# Shaping a minibinder against ApaG

The target is protein ApaG from Azotobacter vinelandii: MSDPRYQIDVSVETRYLPEQSQPEQNRYVFAYSVTIRNNGLLPAQLLSRHWLITDGDGHVQEVRGPGVIGTQPLLGPGQSHNYDSSTLLATQVGTMQGSYQMVAEDGHAFDAPIRPFRLAVPGALH

The starting design is an 82-residue minibinder: QSALRYFAAMYLALQELPADMEEQREELENLIEEMRRLNREYYSEGKLSEAEFEERMEEKQEEFKELMREVRRIKAEKEANQ

In silico complex, binder last:
Amino acid sequence: MSDPRYQIDVSVETRYLPEQSQPEQNRYVFAYSVTIRNNGLLPAQLLSRHWLITDGDGHVQEVRGPGVIGTQPLLGPGQSHNYDSSTLLATQVGTMQGSYQMVAEDGHAFDAPIRPFRLAVPGALH
Amino acid sequence: QSALRYFAAMYLALQELPADMEEQREELENLIEEMRRLNREYYSEGKLSEAEFEERMEEKQEEFKELMREVRRIKAEKEANQ
């Protein structure tokens, strides 16, 4: 059962960046655009991010850090924050997943989950 | 001015606190719990006047600042001693 005070929805759109990639060197760059929306009843602030990035060979890269693009967005009920970033894979396909560490105005800390999503060079999935 | 700003700062400090500073970690955790309790007493239970709430919250905020100064002092001593 979910608590209505603490509802953060995360959506991600991805895009392969051929002009920044070097396939001959197994370097595949992807952009991802994240939208973080507070659908909960309490204002909440993003503190930090945690990413697990798995390439097509099963190698996992873990990323942790404060904020997103140098900021710790404060989201009131109904507010959203969007940012763009990129990642590098050694394979044409991979996945990303993770969480944002949040705190609500009542001092309750919680994670906002980022459901697994796929990164793929066009045509690589079949 | 809001308590959220201080909660965010305290949780970030907790995330960055070195593992060998367990006493300071416990103090910070206690401060967080105390500020959460003051919020409940004021907003949910109506046990505090606005003036009492503001005064006690300011005291906890000063305790947080003092704790962070102590953390910085300990870190500086460790670097000087290697």

The target site combines a hydrophobic strand surface, including L47 and V103, with the acidic loop residues E105 and D106 and their neighbor G107. The binder's first helix lays L4, F7, Y11 and L12 across it, while R36 on the second helix hydrogen bonds to the backbone of target D106 and G107.

All structures and outcomes here are computed, not measured. Each step alters the best design so far, called the parent sequence.

## Step 1: N39V

What does N39V do on the binder's second helix?

Prediction: Computed binding goes up. Asparagine grazes target E105 and D106, and valine grazes only E105, so the contacts do not explain the gain. N39V is carried forward.

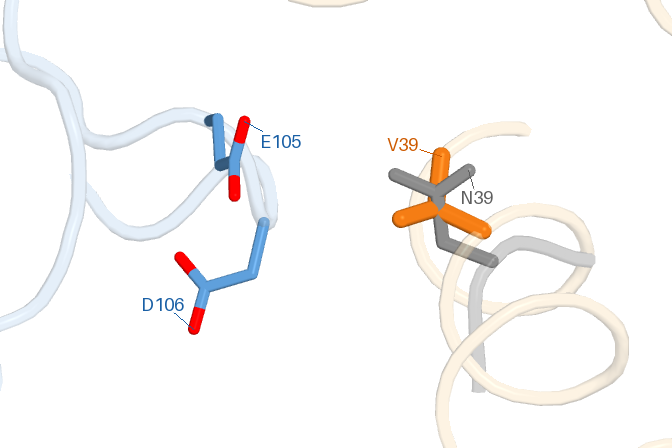
N39V beside target E105 and D106, with the old side chain gray, the new one orange and target residues blue. Each close-up shows one of several predicted models, with close polar atoms joined by dashes; the discussion ignores those that don't recur across predictions.

## Step 2: Q1S/Y11V/R36K/Y43R

How does the binder fare with Q1S/Y11V/R36K/Y43R?

Prediction: This variant is inferior by the score and is dropped. Binder Y11 covers target L47, V103 and A109 and hydrogen bonds to the G107 backbone, whereas valine reaches only L47. Binder K36 lacks arginine's backbone hydrogen bonds. These losses may outweigh the new salt bridge from binder R43 to target E105, which S1 only brushes.

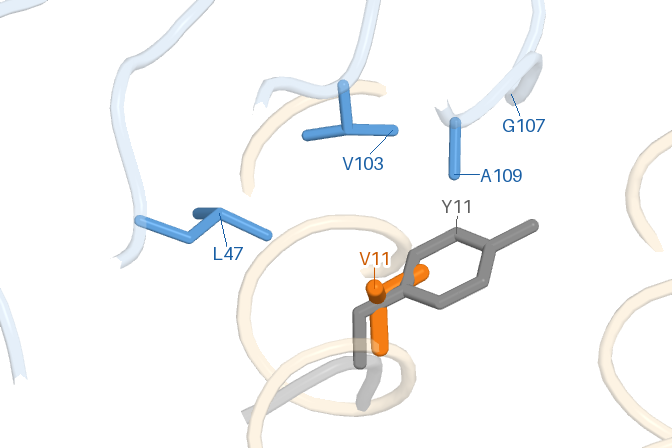
Y11V with target L47, V103, G107 and A109.

## Step 3: Y11R/Q15M/E22P/S49T

What follows from Y11R/Q15M/E22P/S49T?

Prediction: Predicted binding is reduced, so the parent sequence stays. Binder R11 keeps tyrosine's contacts but brings a charge to a hydrophobic patch, which may be costly. M15 trades a hydrogen bond to target S48 for packing against L47. Binder positions 22 and 49 make no lasting target contact.

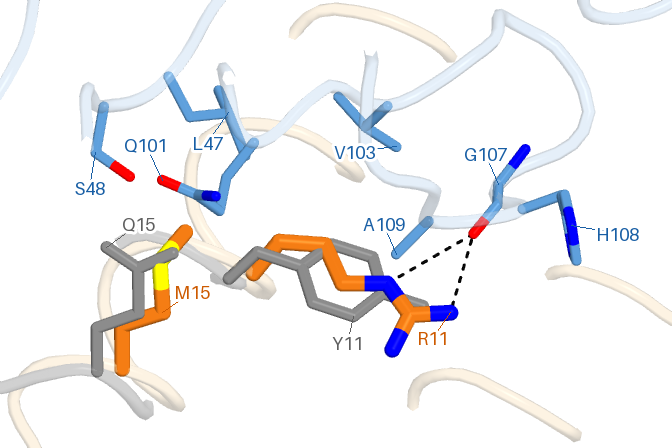
Y11R/Q15M with target L47, S48, V103, G107 and A109.

## Step 4: A9P/Y11V/Q15I/Y43R

Does A9P/Y11V/Q15I/Y43R help or hurt?

Prediction: The set is computed to be favorable, and all four replacements are kept. Binder V11 rests on target L47 and V103, while I15 gives up the S48 hydrogen bond to lie against Q101. Binder R43 forms a salt bridge with target E105, and R36 gains one with D106. P9 stays off the target.

Y11V and Y43R also appear in step 2, so their company matters. Compact nonpolar groups on the strands and positive charges by the loop may work together.

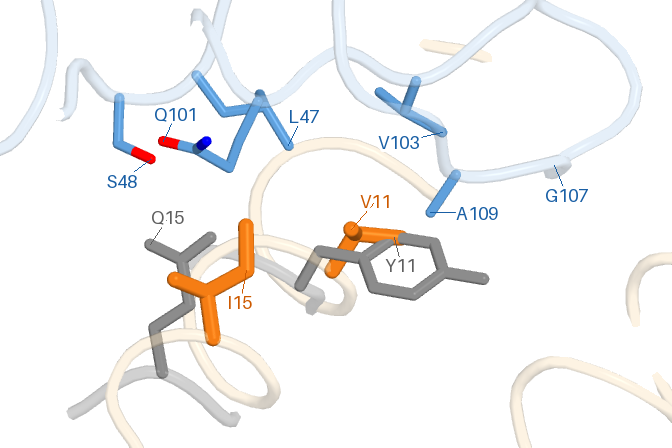
Y11V/Q15I with target L47, S48, Q101 and V103.

## Step 5: Q1S

What does Q1S do alone?

Prediction: Predicted binding is essentially unchanged, and the parent sequence stands. Serine adds a hydrogen bond to target E105, while binder L4 loses contact with target A44 and Q45. These effects may cancel, or a bond at a flexible chain end may be worth little.

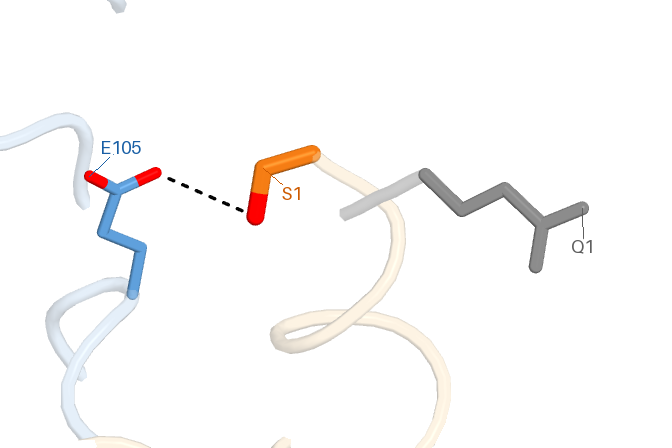
Q1S near target E105, with the old binder overlaid on the new pose.

## Step 6: L4I/E16V/I32S/R36L

How does the interface respond to L4I/E16V/I32S/R36L?

Prediction: The predicted loss is large, and the set is discarded. The binder cannot be placed reliably, so only the old contacts offer clues. Binder L4 nestles among target residues including P43, L74 and V103, where isoleucine's different branching may fit poorly. Leucine at 36 cannot reproduce arginine's polar bonds to target D106. Binder E16 and I32 have only marginal contacts to lose.

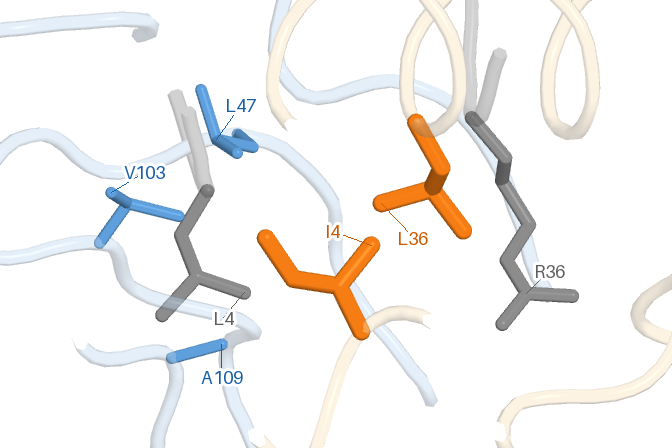
L4I/R36L with target L47, V103 and A109, the old binder overlaid on the new pose.

## Step 7: L4K/F7N/R36T/V39R

Where does L4K/F7N/R36T/V39R lead?

Prediction: Computed binding goes down sharply, and nothing is kept. No dependable bound arrangement emerges. Polar replacements for binder L4 and F7 probably sacrifice packing around target V103 and along E105 to G107, and T36 cannot form the D106 salt bridge. Their separate costs are unknown.

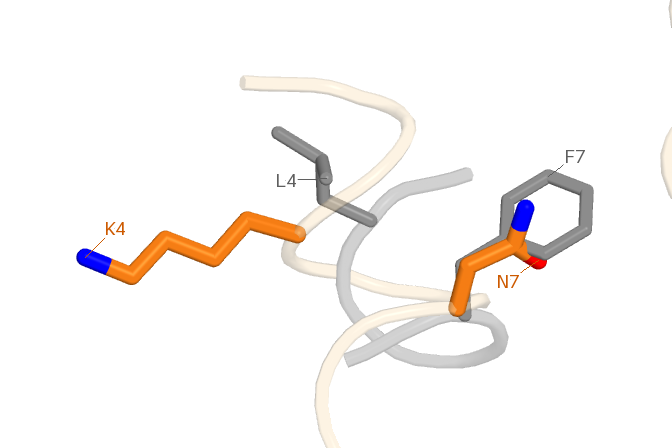
L4K/F7N, with the old binder overlaid on the new pose.

## Step 8: A8T/L12I/E16F/R36Q

What is the effect of A8T/L12I/E16F/R36Q?

Prediction: The variant is far inferior by the score and is set aside. Binder T8 hydrogen bonds to target Q45, I12 still meets L47, and F16 lies against S48, G65 and P66. However, binder Q36 loses the bonds to target D106, and L4 loses A44, Q45 and L74. The added contacts apparently fail to make up for those lost.

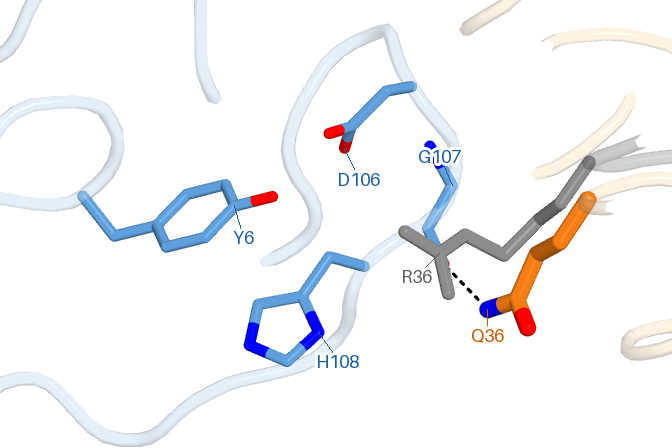
R36Q with target Y6, D106, G107 and H108.

## Step 9: R36Q

What happens with R36Q by itself?

Prediction: It is computed to be unfavorable, so arginine stays. Glutamine hydrogen bonds to the target G107 backbone but gives up the D106 bonds and the H108 contact. Losing a positive charge beside the acidic loop is a plausible cause. The loss is smaller than in step 8, suggesting that the other replacements there add harm.

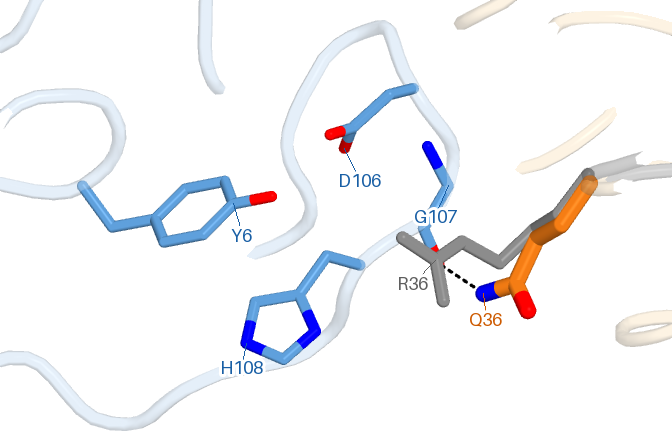
R36Q alone, with target Y6, D106, G107 and H108.

## Step 10: Q1S/M35G/R36K/R69A

How does Q1S/M35G/R36K/R69A compare with the parent sequence?

Prediction: It is superior by the score and becomes the parent sequence. Binder K36 retains the positive charge but contacts only target G107, while V39 now settles against D106. Binder positions 1, 35 and 69 have no persistent target contact. The contacts do not readily explain the gain, and no single replacement can be credited.

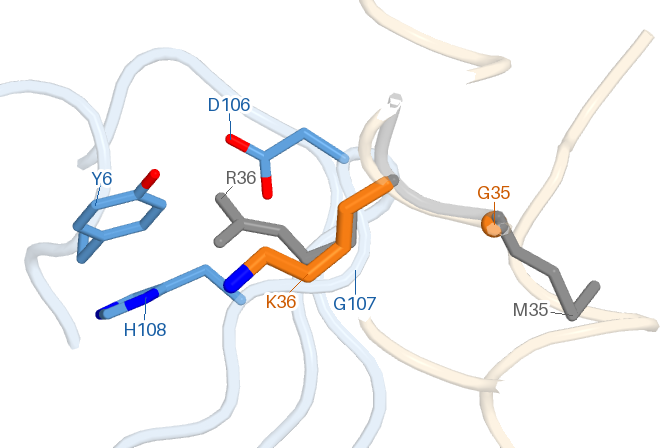
R36K/M35G with target Y6, D106, G107 and H108.

## Step 11: L17M/E62A/R72Q/K78R

What comes of L17M/E62A/R72Q/K78R?

Prediction: Computed binding stays about level, and the set is not adopted. None of these binder positions, in a loop and the third helix, engages the target. Elsewhere, binder S1 gains a hydrogen bond to target E105, and L4 loses touch with Q45.

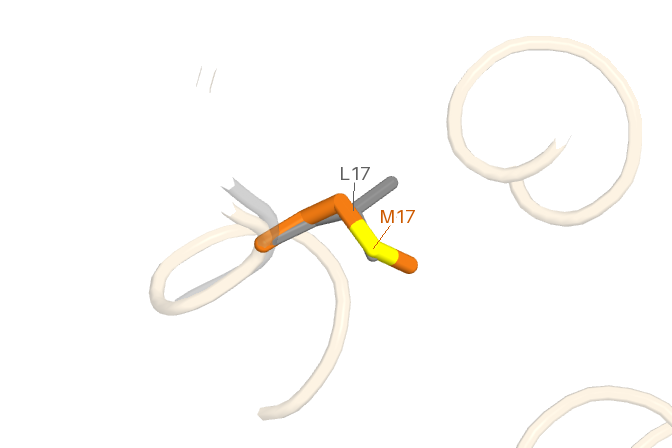
L17M, with no target residue near enough to draw.

## Step 12: K36N

What does K36N do to the design?

Prediction: Predicted binding is greatly reduced, so lysine remains. Lysine lies against target G107, whereas with asparagine the binder has no trustworthy placement. Together with R36Q, this single replacement suggests that position 36 needs both reach and positive charge, even without a direct salt bridge.

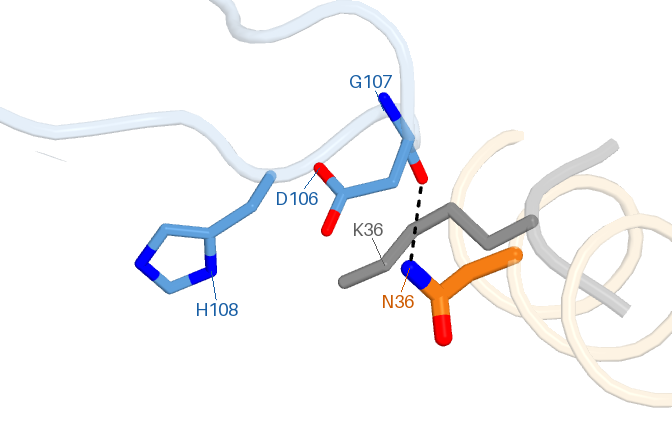
K36N with target D106, G107 and H108.

## Step 13: F7H/A8Y/L12T/E16L

How does the first helix take F7H/A8Y/L12T/E16L?

Prediction: The set is computed to be strongly unfavorable and is dropped. The binder's placement becomes uncertain. More polar residues at 7 and 12 may weaken packing on the target's acidic loop and L47, and tyrosine at 8 may crowd target Q45, L47 and V103.

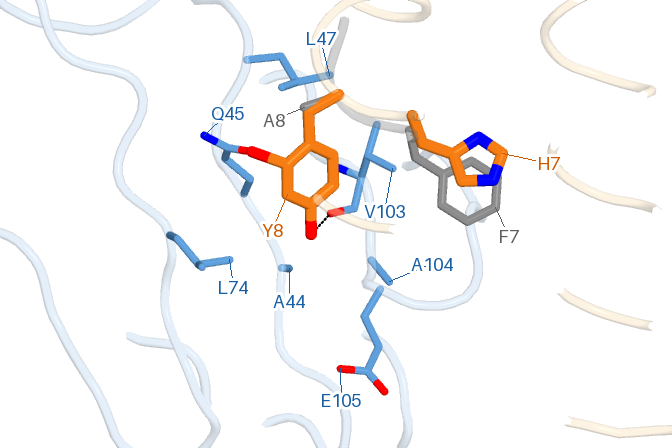
A8Y/F7H with target Q45, L47, V103 and E105.

## Step 14: L4E/V11Q/K36Q/R43Q

Which way does L4E/V11Q/K36Q/R43Q move the design?

Prediction: A large predicted loss follows, and the parent sequence is retained. No reliable complex is found. Binder positions 4 and 11 turn polar where they had covered hydrophobic target residues, and 36 and 43 lose their charges by the acidic loop. Either change could contribute.

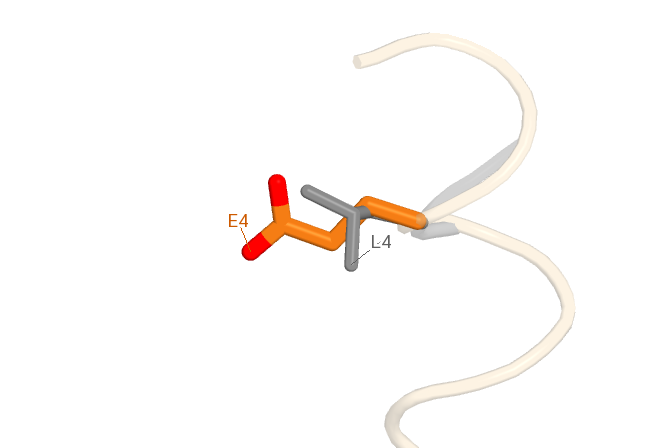
L4E, with the old binder overlaid on the new pose.

## Step 15: R72Q

What does R72Q do on its own?

Prediction: Predicted binding is about unchanged, and the replacement is not kept. Neither side chain holds a target contact. Binder S1 gains a backbone hydrogen bond to target E105 and L4 loses Q45, with little net effect, as in step 11.

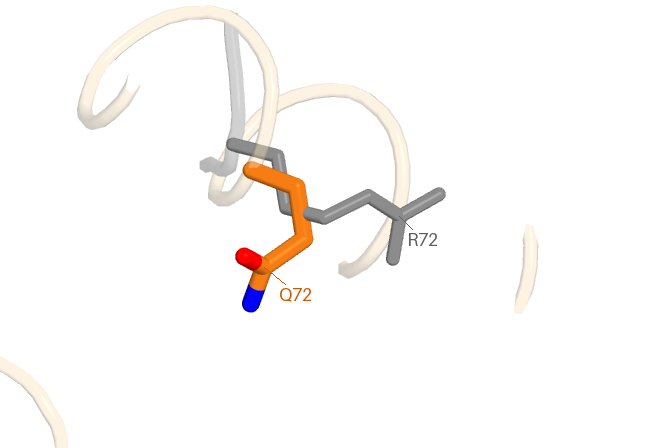
R72Q, with no target residue near enough to draw.

## What ApaG wants from a binder

The best design comes from step 10 and is far superior to the start by the score. It carries Q1S/A9P/Y11V/Q15I/M35G/R36K/N39V/Y43R/R69A, and its interface is predicted with confidence.

Its sequence is: SSALRYFAPMVLALIELPADMEEQREELENLIEEGKRLVREYRSEGKLSEAEFEERMEEKQEEFKELMAEVRRIKAEKEANQ

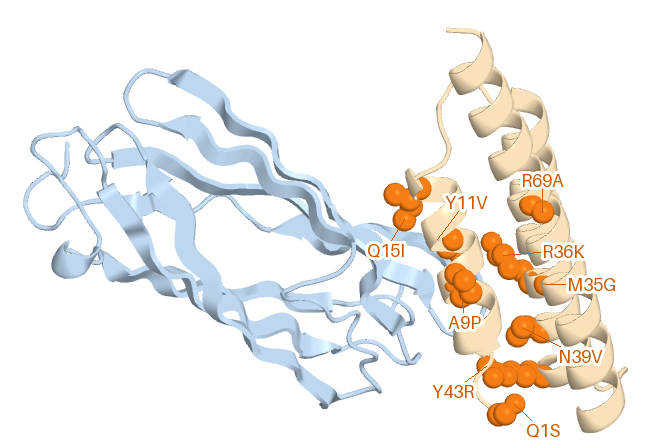
The final complex, with the target pale blue, the binder pale orange and side chains that differ from the start as orange spheres.

The predictions favor a nonpolar face on the binder's first helix: L4 against target L74, V103 and their neighbors, F7 along E105 to G107, V11 and L12 on L47, and I15 on Q101. Support for these choices comes from contacts and grouped replacements, so their individual worth is uncertain.

On the second helix, they favor long, positive side chains by the target's acidic loop, with lysine or arginine at 36 and arginine at 43 pairing with target E105. Between them, valine is preferred to asparagine at 39.

They argue against neutral residues at binder position 36 and against polar or charged ones at 4, 7, 11 and 12. An extra hydrogen bond from the binder's N-terminus brings no clear predicted gain.